# Nanobody mutations against Halanaerobiaceae bacteriohemerythrin

The target was bacteriohemerythrin from Halanaerobiaceae.

Target sequence: MFEWKDSYSVGIEEIDKQHKNLLGIGEELVYVMENTTKGLDQYDEIKRLLKELYDYTVYHFTAEEKLMKKYDFIDLPSHQFQHKLFVKKIEEIDLDEFDNDQIDSTFKIMEFLSNWITNHILKIDPQYSKVLREKGVR

Starting nanobody, numbered sequentially along the chain: QVQLQESGGGLVQAGGSLRLSCAGSGRTYLIPAMAWFRQAPGKEREFVSSIEWLDGDAVYRDSVKGRFTIARDNAANAVYLQMNSLKPEDTAVYYCAAKDYKTGSYYWGQGTQVTVSS

Backbone model:
């Protein structure tokens, strides 16, 4: 889950950097969740990473939308809607009352998010990045 | 966290030029923008210029507009300040700064001295 591949590049350096970091947070979170039975403070670390995932997701989507708006990308509203749906899925995880009973449900949410973000990067983001690269954005 | 290292300062005659560089390392993906600030002896640190990593949008202090140009190199995690038509009032320690996307706190370099003689 959340593995970066060079084929995920959209040809815009700052966006590729942000995609790598977003996937890296997700990958670390899944790793910690798979090993929760082995250490102290696992729930505190999972909660910290879930908050980091949320905060960075919002930051990254804001950056993509800023670029799309600056260059008048025609399908910006459709992207914004998809971005909102993704953020809402992360919000289904109750960070304030997170406990062991939520681990399995959170893992299923993370599987969904991993598949969603991979498809979004491969199928959806190129719709804007191709247009922007034609306008000289790198 | 993020580490910043300035270079390119020195002594220059009025009307001359210098190019400052700032190399960033560490968690640079946390930084939406880079900036240059300066501080003359006995004065407050003041904003000079900034540039967005995402789109290269740049802002300048009025007194340097048209003389200074900020540029970025995303691949090198570096920003540059080209300073032309330098004046004695540009004499200061120049600091590279980066603003954390989440906290709004600044990371600061150590500074590089620019001295413009008449």
């Amino acid at each position: 889950m959340f593995e970066w591949k060079d084929s995920y590049s959209v040809g815009i350096e700052e966006i590729d950097k942000q995609h790598k970091n977003l996937l890296g947070i997700g990958e670390e979170l899944v790793y910690v969740m798979e090993n929760t039975t082995k250490g102290l403070d696992q729930y505190d670390e999972i909660k910290r990473l879930l908050k980091e995932l949320y905060d960075y997701t919002v930051y990254h989507f804001t950056a993509e939308e800023k670029l799309m708006k600056k260059y008048d990308f025609i399908d910006l509203p459709s992207h914004q809607f998809q971005h909102k749906l993704f953020v809402k899925k992360i919000e289904e995880i109750d960070l304030d009352e997170f406990d062991n009973d939520q681990i399995d449900s959170t893992f299923k949410i993370m599987e969904f998010l991993s598949n969603w973000i991979t498809n979004h990067i491969l199928k959806i983001d190129p719709q804007y990045s191709k247009v922007l690269r034609e306008k000289g954005v790198r | 966290q993020v580490q910043l290292q300035e270079s390119g300062g020195g002594l220059v005659q009025a009307g001359g030029s210098l190019r400052l560089s700032c190399a960033g390392s560490g968690r640079t993906y946390l930084i939406p923008a880079m900036a240059w600030f300066r501080q003359a002896p006995g004065k407050e640190r003041e904003f000079v210029s900034s540039i967005e990593w995402l789109d290269g949008d740049a802002v300048y202090r009025d007194s340097v507009k048209g003389r200074f140009t900020i540029a970025r190199d995303n691949a090198a995690n570096a920003v540059y300040l080209q300073m032309n038509s330098l004046k004695p009032e540009d004499t200061a320690v120049y600091y590279c700064a980066a603003k954390d996307y989440k906290t709004g706190s600044y990371y600061w370099g150590q500074g590089t001295q620019v001295t413009v003689s008449s």

All structures and binding effects here were predicted by computation, and none was measured.

## Glutamate in place of Tyr29

In CDR1, the binder's Tyr29 lay against the target's Lys17 and Asn21, and its backbone hydrogen-bonded to the target's Tyr56. With glutamate there, predicted affinity was higher, and the mutation was carried forward.

Glu29 kept all these contacts, and the binder's Arg27 gained a hydrogen bond to the target's Asn21. A negative charge may suit the neighborhood of Lys17, although no salt bridge appeared.

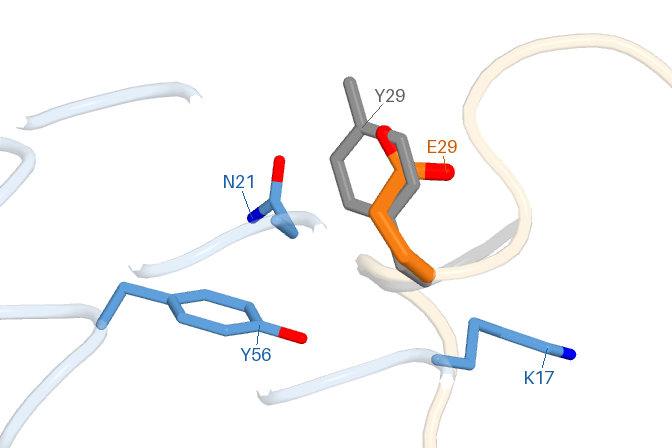
Glutamate (orange) in place of the binder's Tyr29 (gray), with the target's Lys17, Asn21 and Tyr56 in blue. The close-ups each come from a single predicted structure, whose polar contacts are dashed; some don't hold up in repeat predictions, and the text doesn't count them.

## Proline in place of Arg27

The next candidate put proline at binder position 27 in CDR1, where arginine now hydrogen-bonded to the target's Asn21. Predicted affinity fell below that of the best design so far.

Pro27 made no lasting contact with the target. Proline cannot donate a hydrogen bond, so losing the link to Asn21 probably mattered.

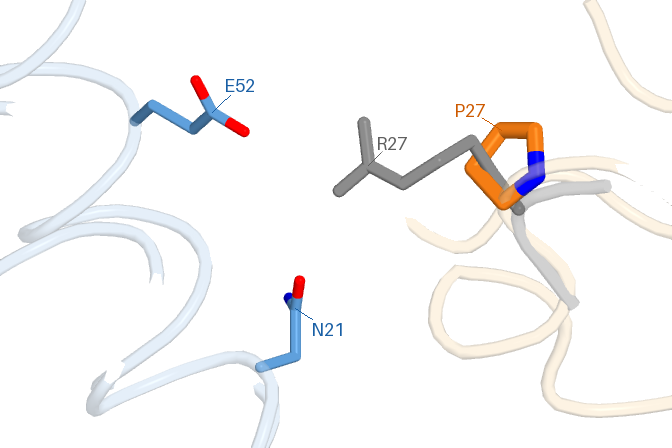
Proline in place of the binder's Arg27, with the target's Asn21 and Glu52.

## Lysine in place of Trp53

The binder's Trp53, in CDR2, rested on the target's Glu14. Lysine in its place left predicted affinity about the same and was not kept.

Lys53 still touched Glu14 and formed a salt bridge with it, while the binder's Asp55 gained a backbone hydrogen bond to the target's Lys70. However, the new positive charge sat near the target's Lys17, so attraction and repulsion may have cancelled.

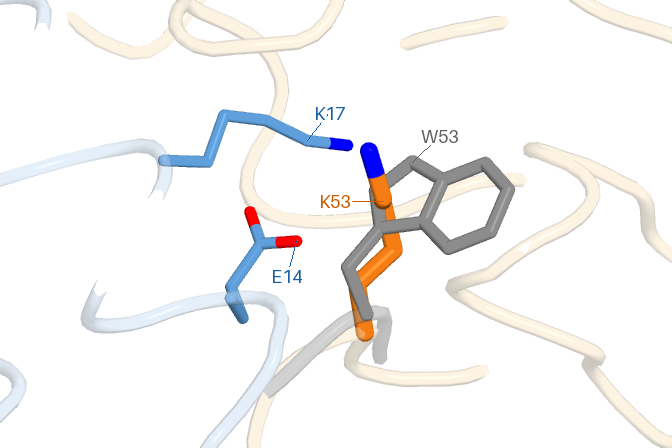
Lysine in place of the binder's Trp53, with the target's Glu14 and Lys17.

## Tryptophan in place of Glu52

This mutation put tryptophan where the binder's Glu52, in CDR2, formed a salt bridge with the target's Lys66. Predicted affinity was far lower.

The candidate could not be placed reliably on the target. Lost charge pairing and added bulk were both plausible causes.

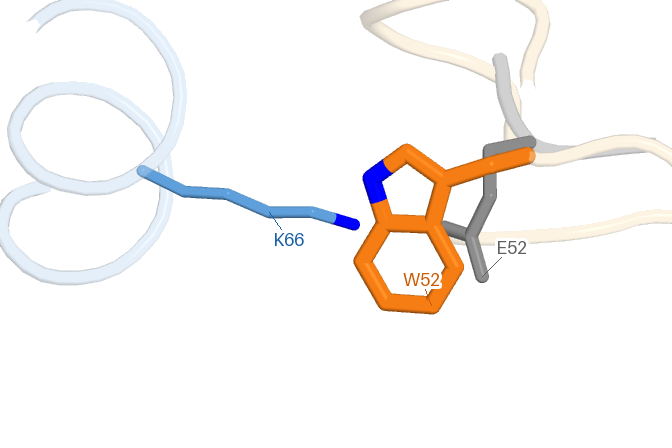
Tryptophan in place of the binder's Glu52, laid onto the earlier design's pose, with the target's Lys66.

## Tryptophan in place of Leu54

The binder's Leu54, in CDR2, nestled among the target's Glu14, Ile15, Ala63, Lys66 and Leu67. Tryptophan here gave much lower predicted affinity than the best design so far.

No dependable binding arrangement emerged. Ile15, Ala63 and Leu67 formed a hydrophobic patch that probably had room for a compact side chain but not an indole ring.

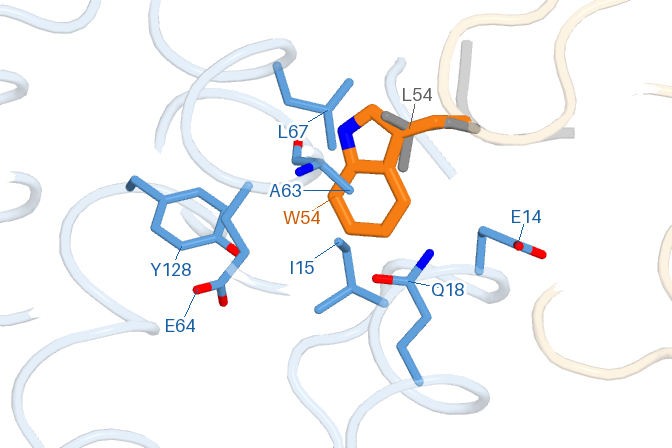
Tryptophan in place of the binder's Leu54, laid onto the earlier design's pose, with target residues including Ile15, Ala63 and Leu67.

## Tyrosine in place of Arg27

Tyrosine replaced the binder's Arg27, the CDR1 residue hydrogen-bonded to the target's Asn21. The candidate had lower predicted affinity.

Like proline, tyrosine found no stable partner, although the binder's Asp55 gained a backbone hydrogen bond to the target's Lys70. Both results suggested that this position benefited from arginine's long, flexible reach and hydrogen-bond donors.

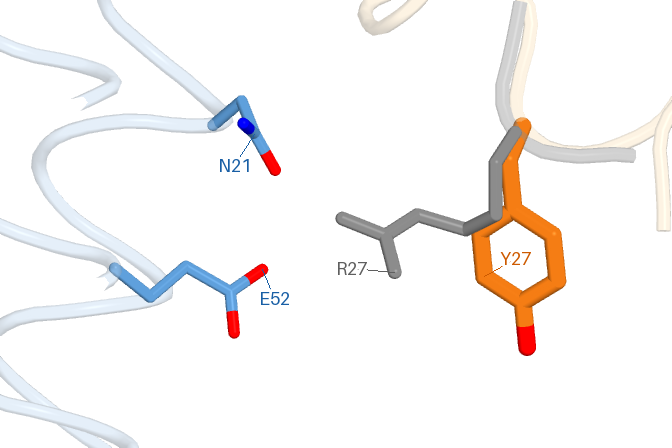
Tyrosine in place of the binder's Arg27, with the target's Asn21 and Glu52.

## Isoleucine in place of Pro32

The binder's Pro32, in CDR1, sat against the target's Tyr59. Predicted affinity was lower with isoleucine at this position.

Ile32 still touched Tyr59, and the binder's Asn74 gained a hydrogen bond to the target's Glu14. However, the binder's Arg27 lost its hydrogen bond to the target's Asn21, Glu29 lost its backbone bond to the target's Tyr56, and Leu30 came away from that same tyrosine. Proline's rigid ring had probably held CDR1 in shape.

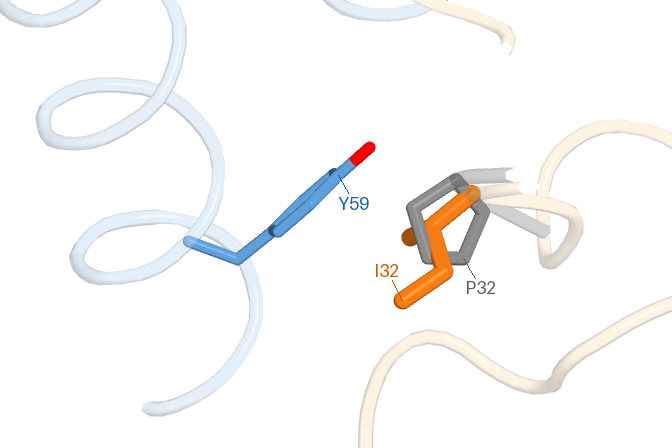
Isoleucine in place of the binder's Pro32, with the target's Tyr59.

## Arginine in place of Asp57

In the best design so far, the binder's Asp57 in CDR2 made a salt bridge with the target's Lys70. Reversing the charge with arginine left predicted affinity essentially unchanged, and aspartate stayed.

The bridge was lost, and Arg57 lay near the like charge of the target's Lys66. That neither change had a clear cost suggested that charge mattered little here.

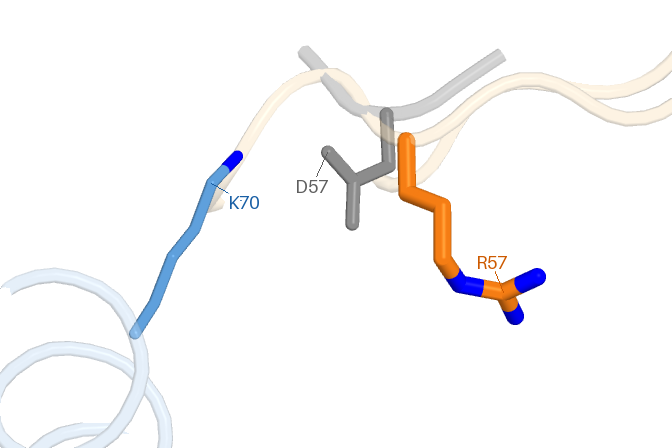
Arginine in place of the binder's Asp57, with the target's Lys70.

## Tyrosine in place of Asp57

Another candidate exchanged the binder's Asp57, with its salt bridge to the target's Lys70, for tyrosine. Predicted affinity held level, and the mutation was not adopted.

Tyr57 did not consistently touch the target, while the binder's Asp55 gained a backbone hydrogen bond to Lys70. The ring may simply have stayed clear of the interface.

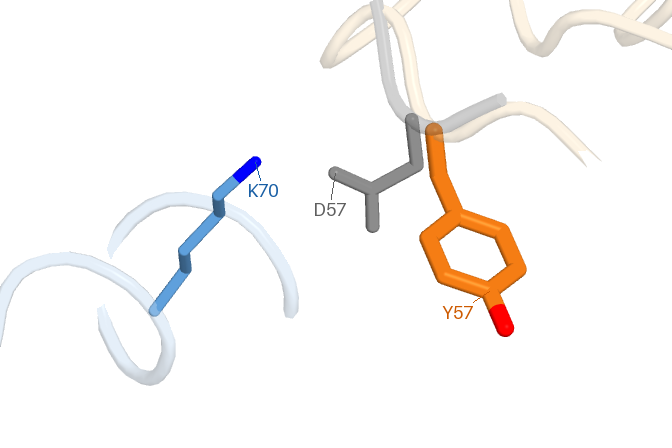
Tyrosine in place of the binder's Asp57, with the target's Lys70.

## Glycine in place of Asp57

Glycine removed the side chain through which the binder's Asp57 paired with the target's Lys70. Predicted affinity was comparable to that of the best design so far, which was retained.

Gly57 had no persistent target contact. The salt bridge therefore seemed dispensable, as is common for ion pairs exposed to water.

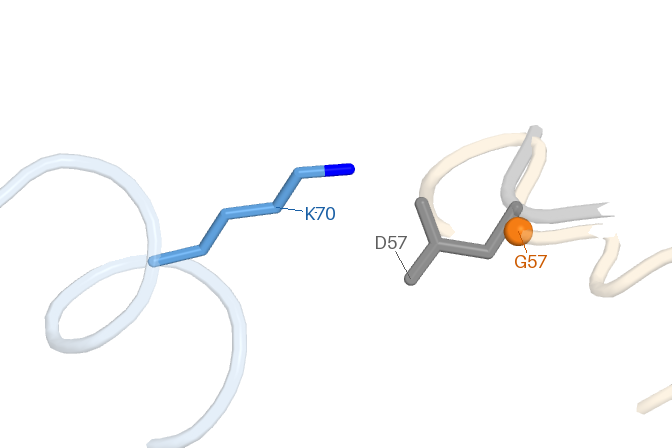
Glycine in place of the binder's Asp57, with the target's Lys70.

## Leucine in place of Trp53

Leucine was tried in CDR2 where the binder's Trp53 leaned on the target's Glu14. Predicted affinity rose, and this candidate, carrying Glu29 and Leu53, became the best design so far.

Leu53 kept the contact with Glu14, which the binder's framework residue Asn74 now touched too. The binder's Asp55 gained a backbone hydrogen bond to the target's Lys70 but lost its salt bridges to Lys66 and Lys70. These mixed changes did not clearly explain the gain. A smaller, uncharged side chain may have let the loop settle without lysine's repulsion from the target's Lys17.

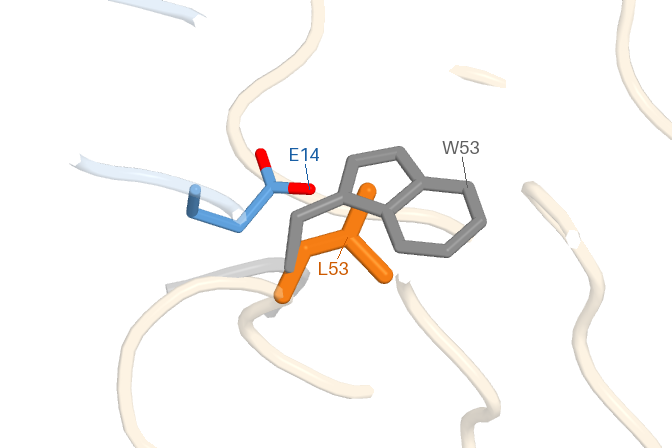
Leucine in place of the binder's Trp53, with the target's Glu14.

## Tryptophan in place of Asp57

With Leu53 present, the binder's Asp57 still formed a salt bridge to the target's Lys70. Substituting tryptophan made predicted affinity far lower.

The modelled complex was too uncertain to show contacts. Losing the bridge was an unlikely cause, since arginine, tyrosine and glycine had been tolerated. Tryptophan's larger double ring may not have fitted, though those earlier candidates also lacked Leu53.

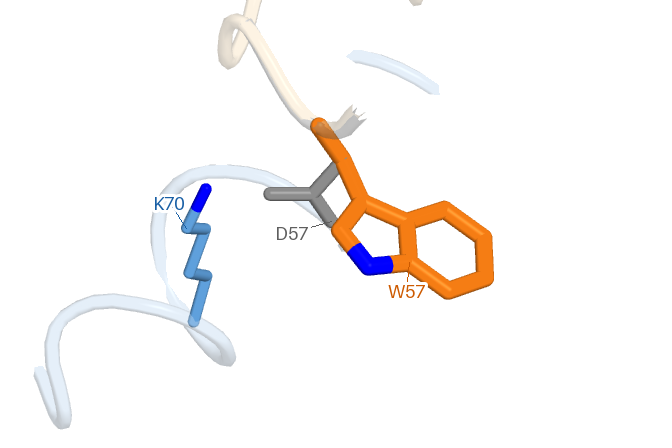
Tryptophan in place of the binder's Asp57, laid onto the earlier design's pose, with the target's Lys70.

## Glutamate in place of Asp57

Glutamate preserved the charge of the binder's Asp57, the partner of the target's Lys70, on a longer side chain. There was no clear change in predicted affinity, so aspartate remained.

Glu57 only grazed Lys70, and the binder's Asp55 formed a salt bridge with that lysine instead, perhaps making up the difference.

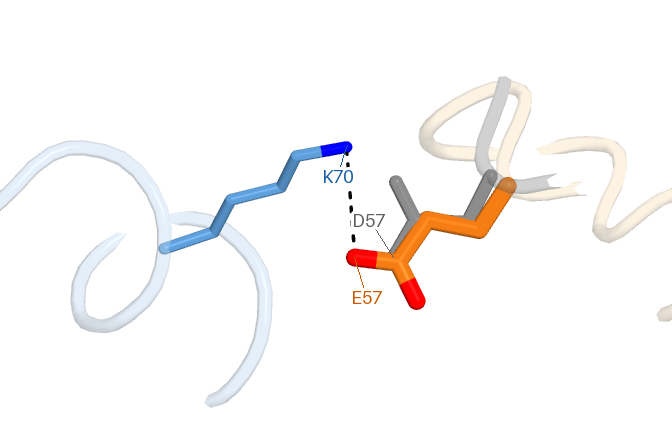
Glutamate in place of the binder's Asp57, with the target's Lys70.

## Isoleucine in place of Leu54

At this stage the binder's Leu54 contacted the target's Glu14, Ile15, Ala63 and Leu67. Its isomer isoleucine gave higher predicted affinity and joined Glu29 and Leu53 in the best design so far.

Ile54 touched the same residues. The binder's Asp55 now lay against the target's Lys66 and regained its salt bridge there, and the binder's Ala75 met the target's Glu13. The binder's Leu53 and Asn74 both left Glu14. Branching closer to the backbone may have seated CDR2 better on the hydrophobic patch without tryptophan's bulk.

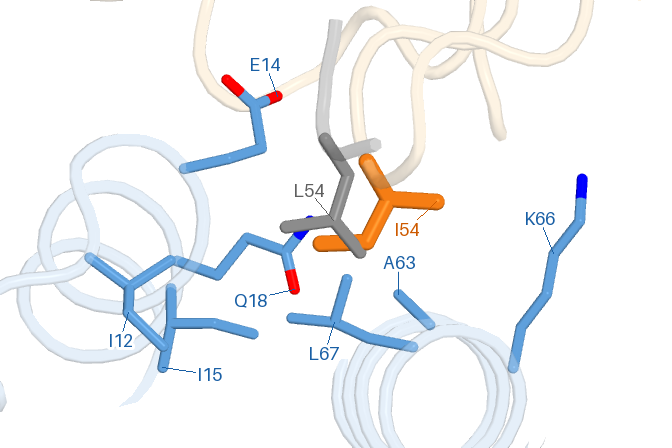
Isoleucine in place of the binder's Leu54, with target residues including Glu14, Ile15, Ala63 and Leu67.

## Isoleucine in place of Tyr101

In CDR3, the binder's Tyr101 spanned the target's Asp55, Tyr56 and Tyr59. Isoleucine there produced a large drop in predicted affinity.

Ile101 reached both tyrosines but not the target's Asp55. The binder's Thr28 lost a hydrogen bond to the target's Lys17, and the binder's Lys102 came near the like charge of the target's Arg48, while the binder's Asn74 gained contact with the target's Glu13. A broad aromatic ring probably covered this surface better and steadied the surrounding contacts.

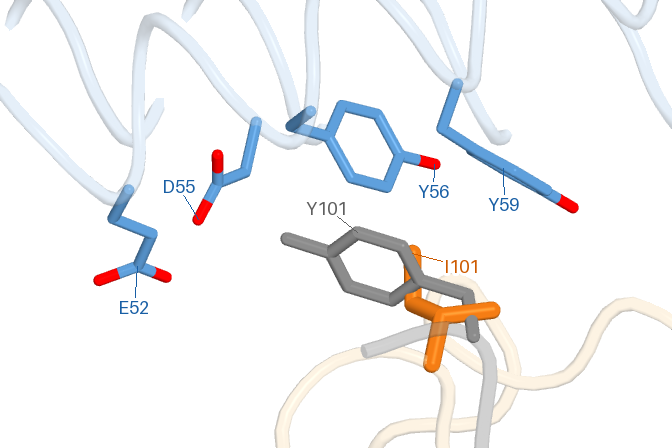
Isoleucine in place of the binder's Tyr101, with the target's Glu52, Asp55, Tyr56 and Tyr59.

## Lysine in place of Leu30

Lysine was placed in CDR1 where the binder's Leu30 pressed against the target's Tyr56. Compared with the best design so far, predicted affinity was lower.

Lys30 formed a salt bridge with the target's Glu52 but gave up the Tyr56 contact. Hydrophobic packing against the ring was apparently worth more than the new ion pair.

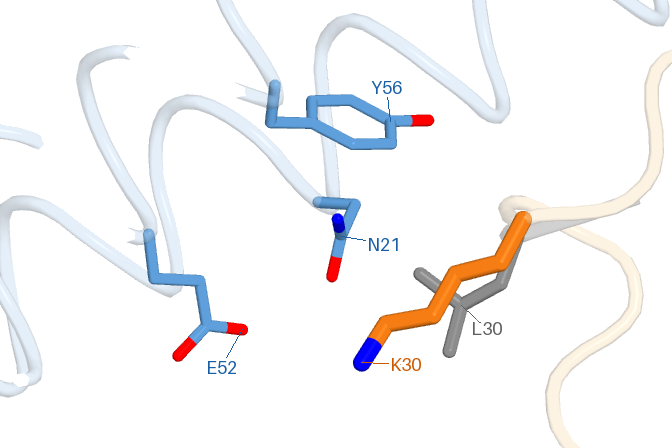
Lysine in place of the binder's Leu30, with the target's Asn21, Glu52 and Tyr56.

## Phenylalanine in place of Asp55

The binder's Asp55, in CDR2, touched the target's Lys66 and Lys70, with a salt bridge to the former and a backbone hydrogen bond to the latter. Phenylalanine sent predicted affinity far lower.

No trustworthy complex was obtained. A bulky nonpolar ring was probably a poor substitute for a small acid beside these lysines.

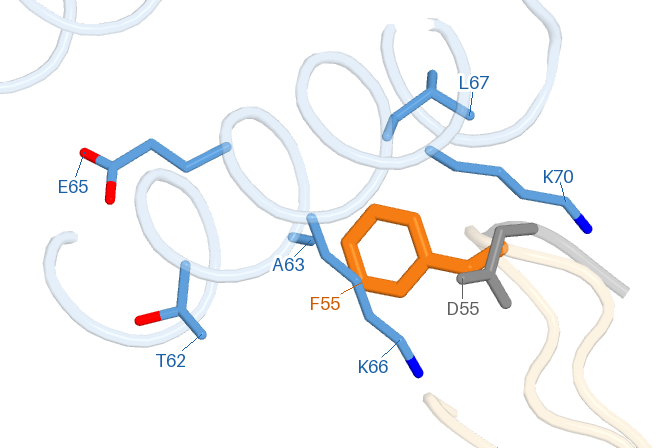
Phenylalanine in place of the binder's Asp55, laid onto the earlier design's pose, with target residues including Lys66 and Lys70.

## The best design and what the target favored

The best design overall carried glutamate in place of Tyr29, leucine in place of Trp53 and isoleucine in place of Leu54. Its predicted affinity was far higher than the starting nanobody's, and its interface was modelled with confidence.

Final sequence: QVQLQESGGGLVQAGGSLRLSCAGSGRTELIPAMAWFRQAPGKEREFVSSIELIDGDAVYRDSVKGRFTIARDNAANAVYLQMNSLKPEDTAVYYCAAKDYKTGSYYWGQGTQVTVSS

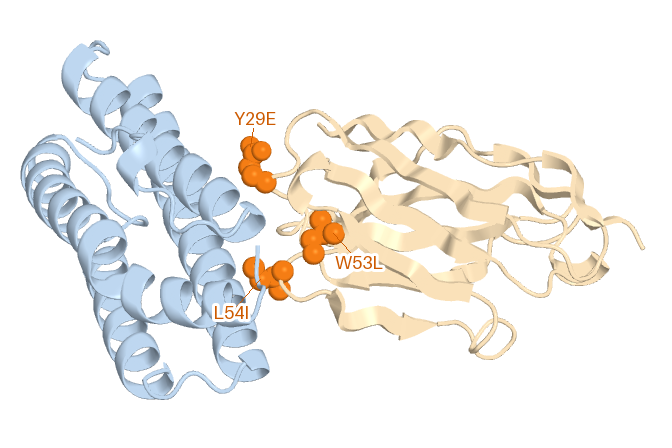
The final complex, with the target in pale blue, the binder in pale orange and the side chains that differ from the start as orange spheres.

In CDR2, the predictions favored a compact hydrophobic residue at binder position 54, preferably isoleucine, against the target's Ile15, Ala63 and Leu67. They also favored keeping the acids at binder positions 52 and 55 beside the target's Lys66, although only bulky aromatics were tried there. Leucine was preferred at 53, while 57 accepted every tested residue except tryptophan.

The target's Tyr56 and Tyr59 were best served by the binder's aromatic Tyr101, hydrophobic Leu30 and rigid Pro32. Near the target's Lys17 and Asn21, the predictions favored glutamate at binder position 29 and arginine at 27.

The changes to avoid were tryptophan at binder positions 52, 54 or 57, phenylalanine at 55, loss of the ring at 101 or the proline at 32, and trading hydrophobic packing at 30 for a salt bridge.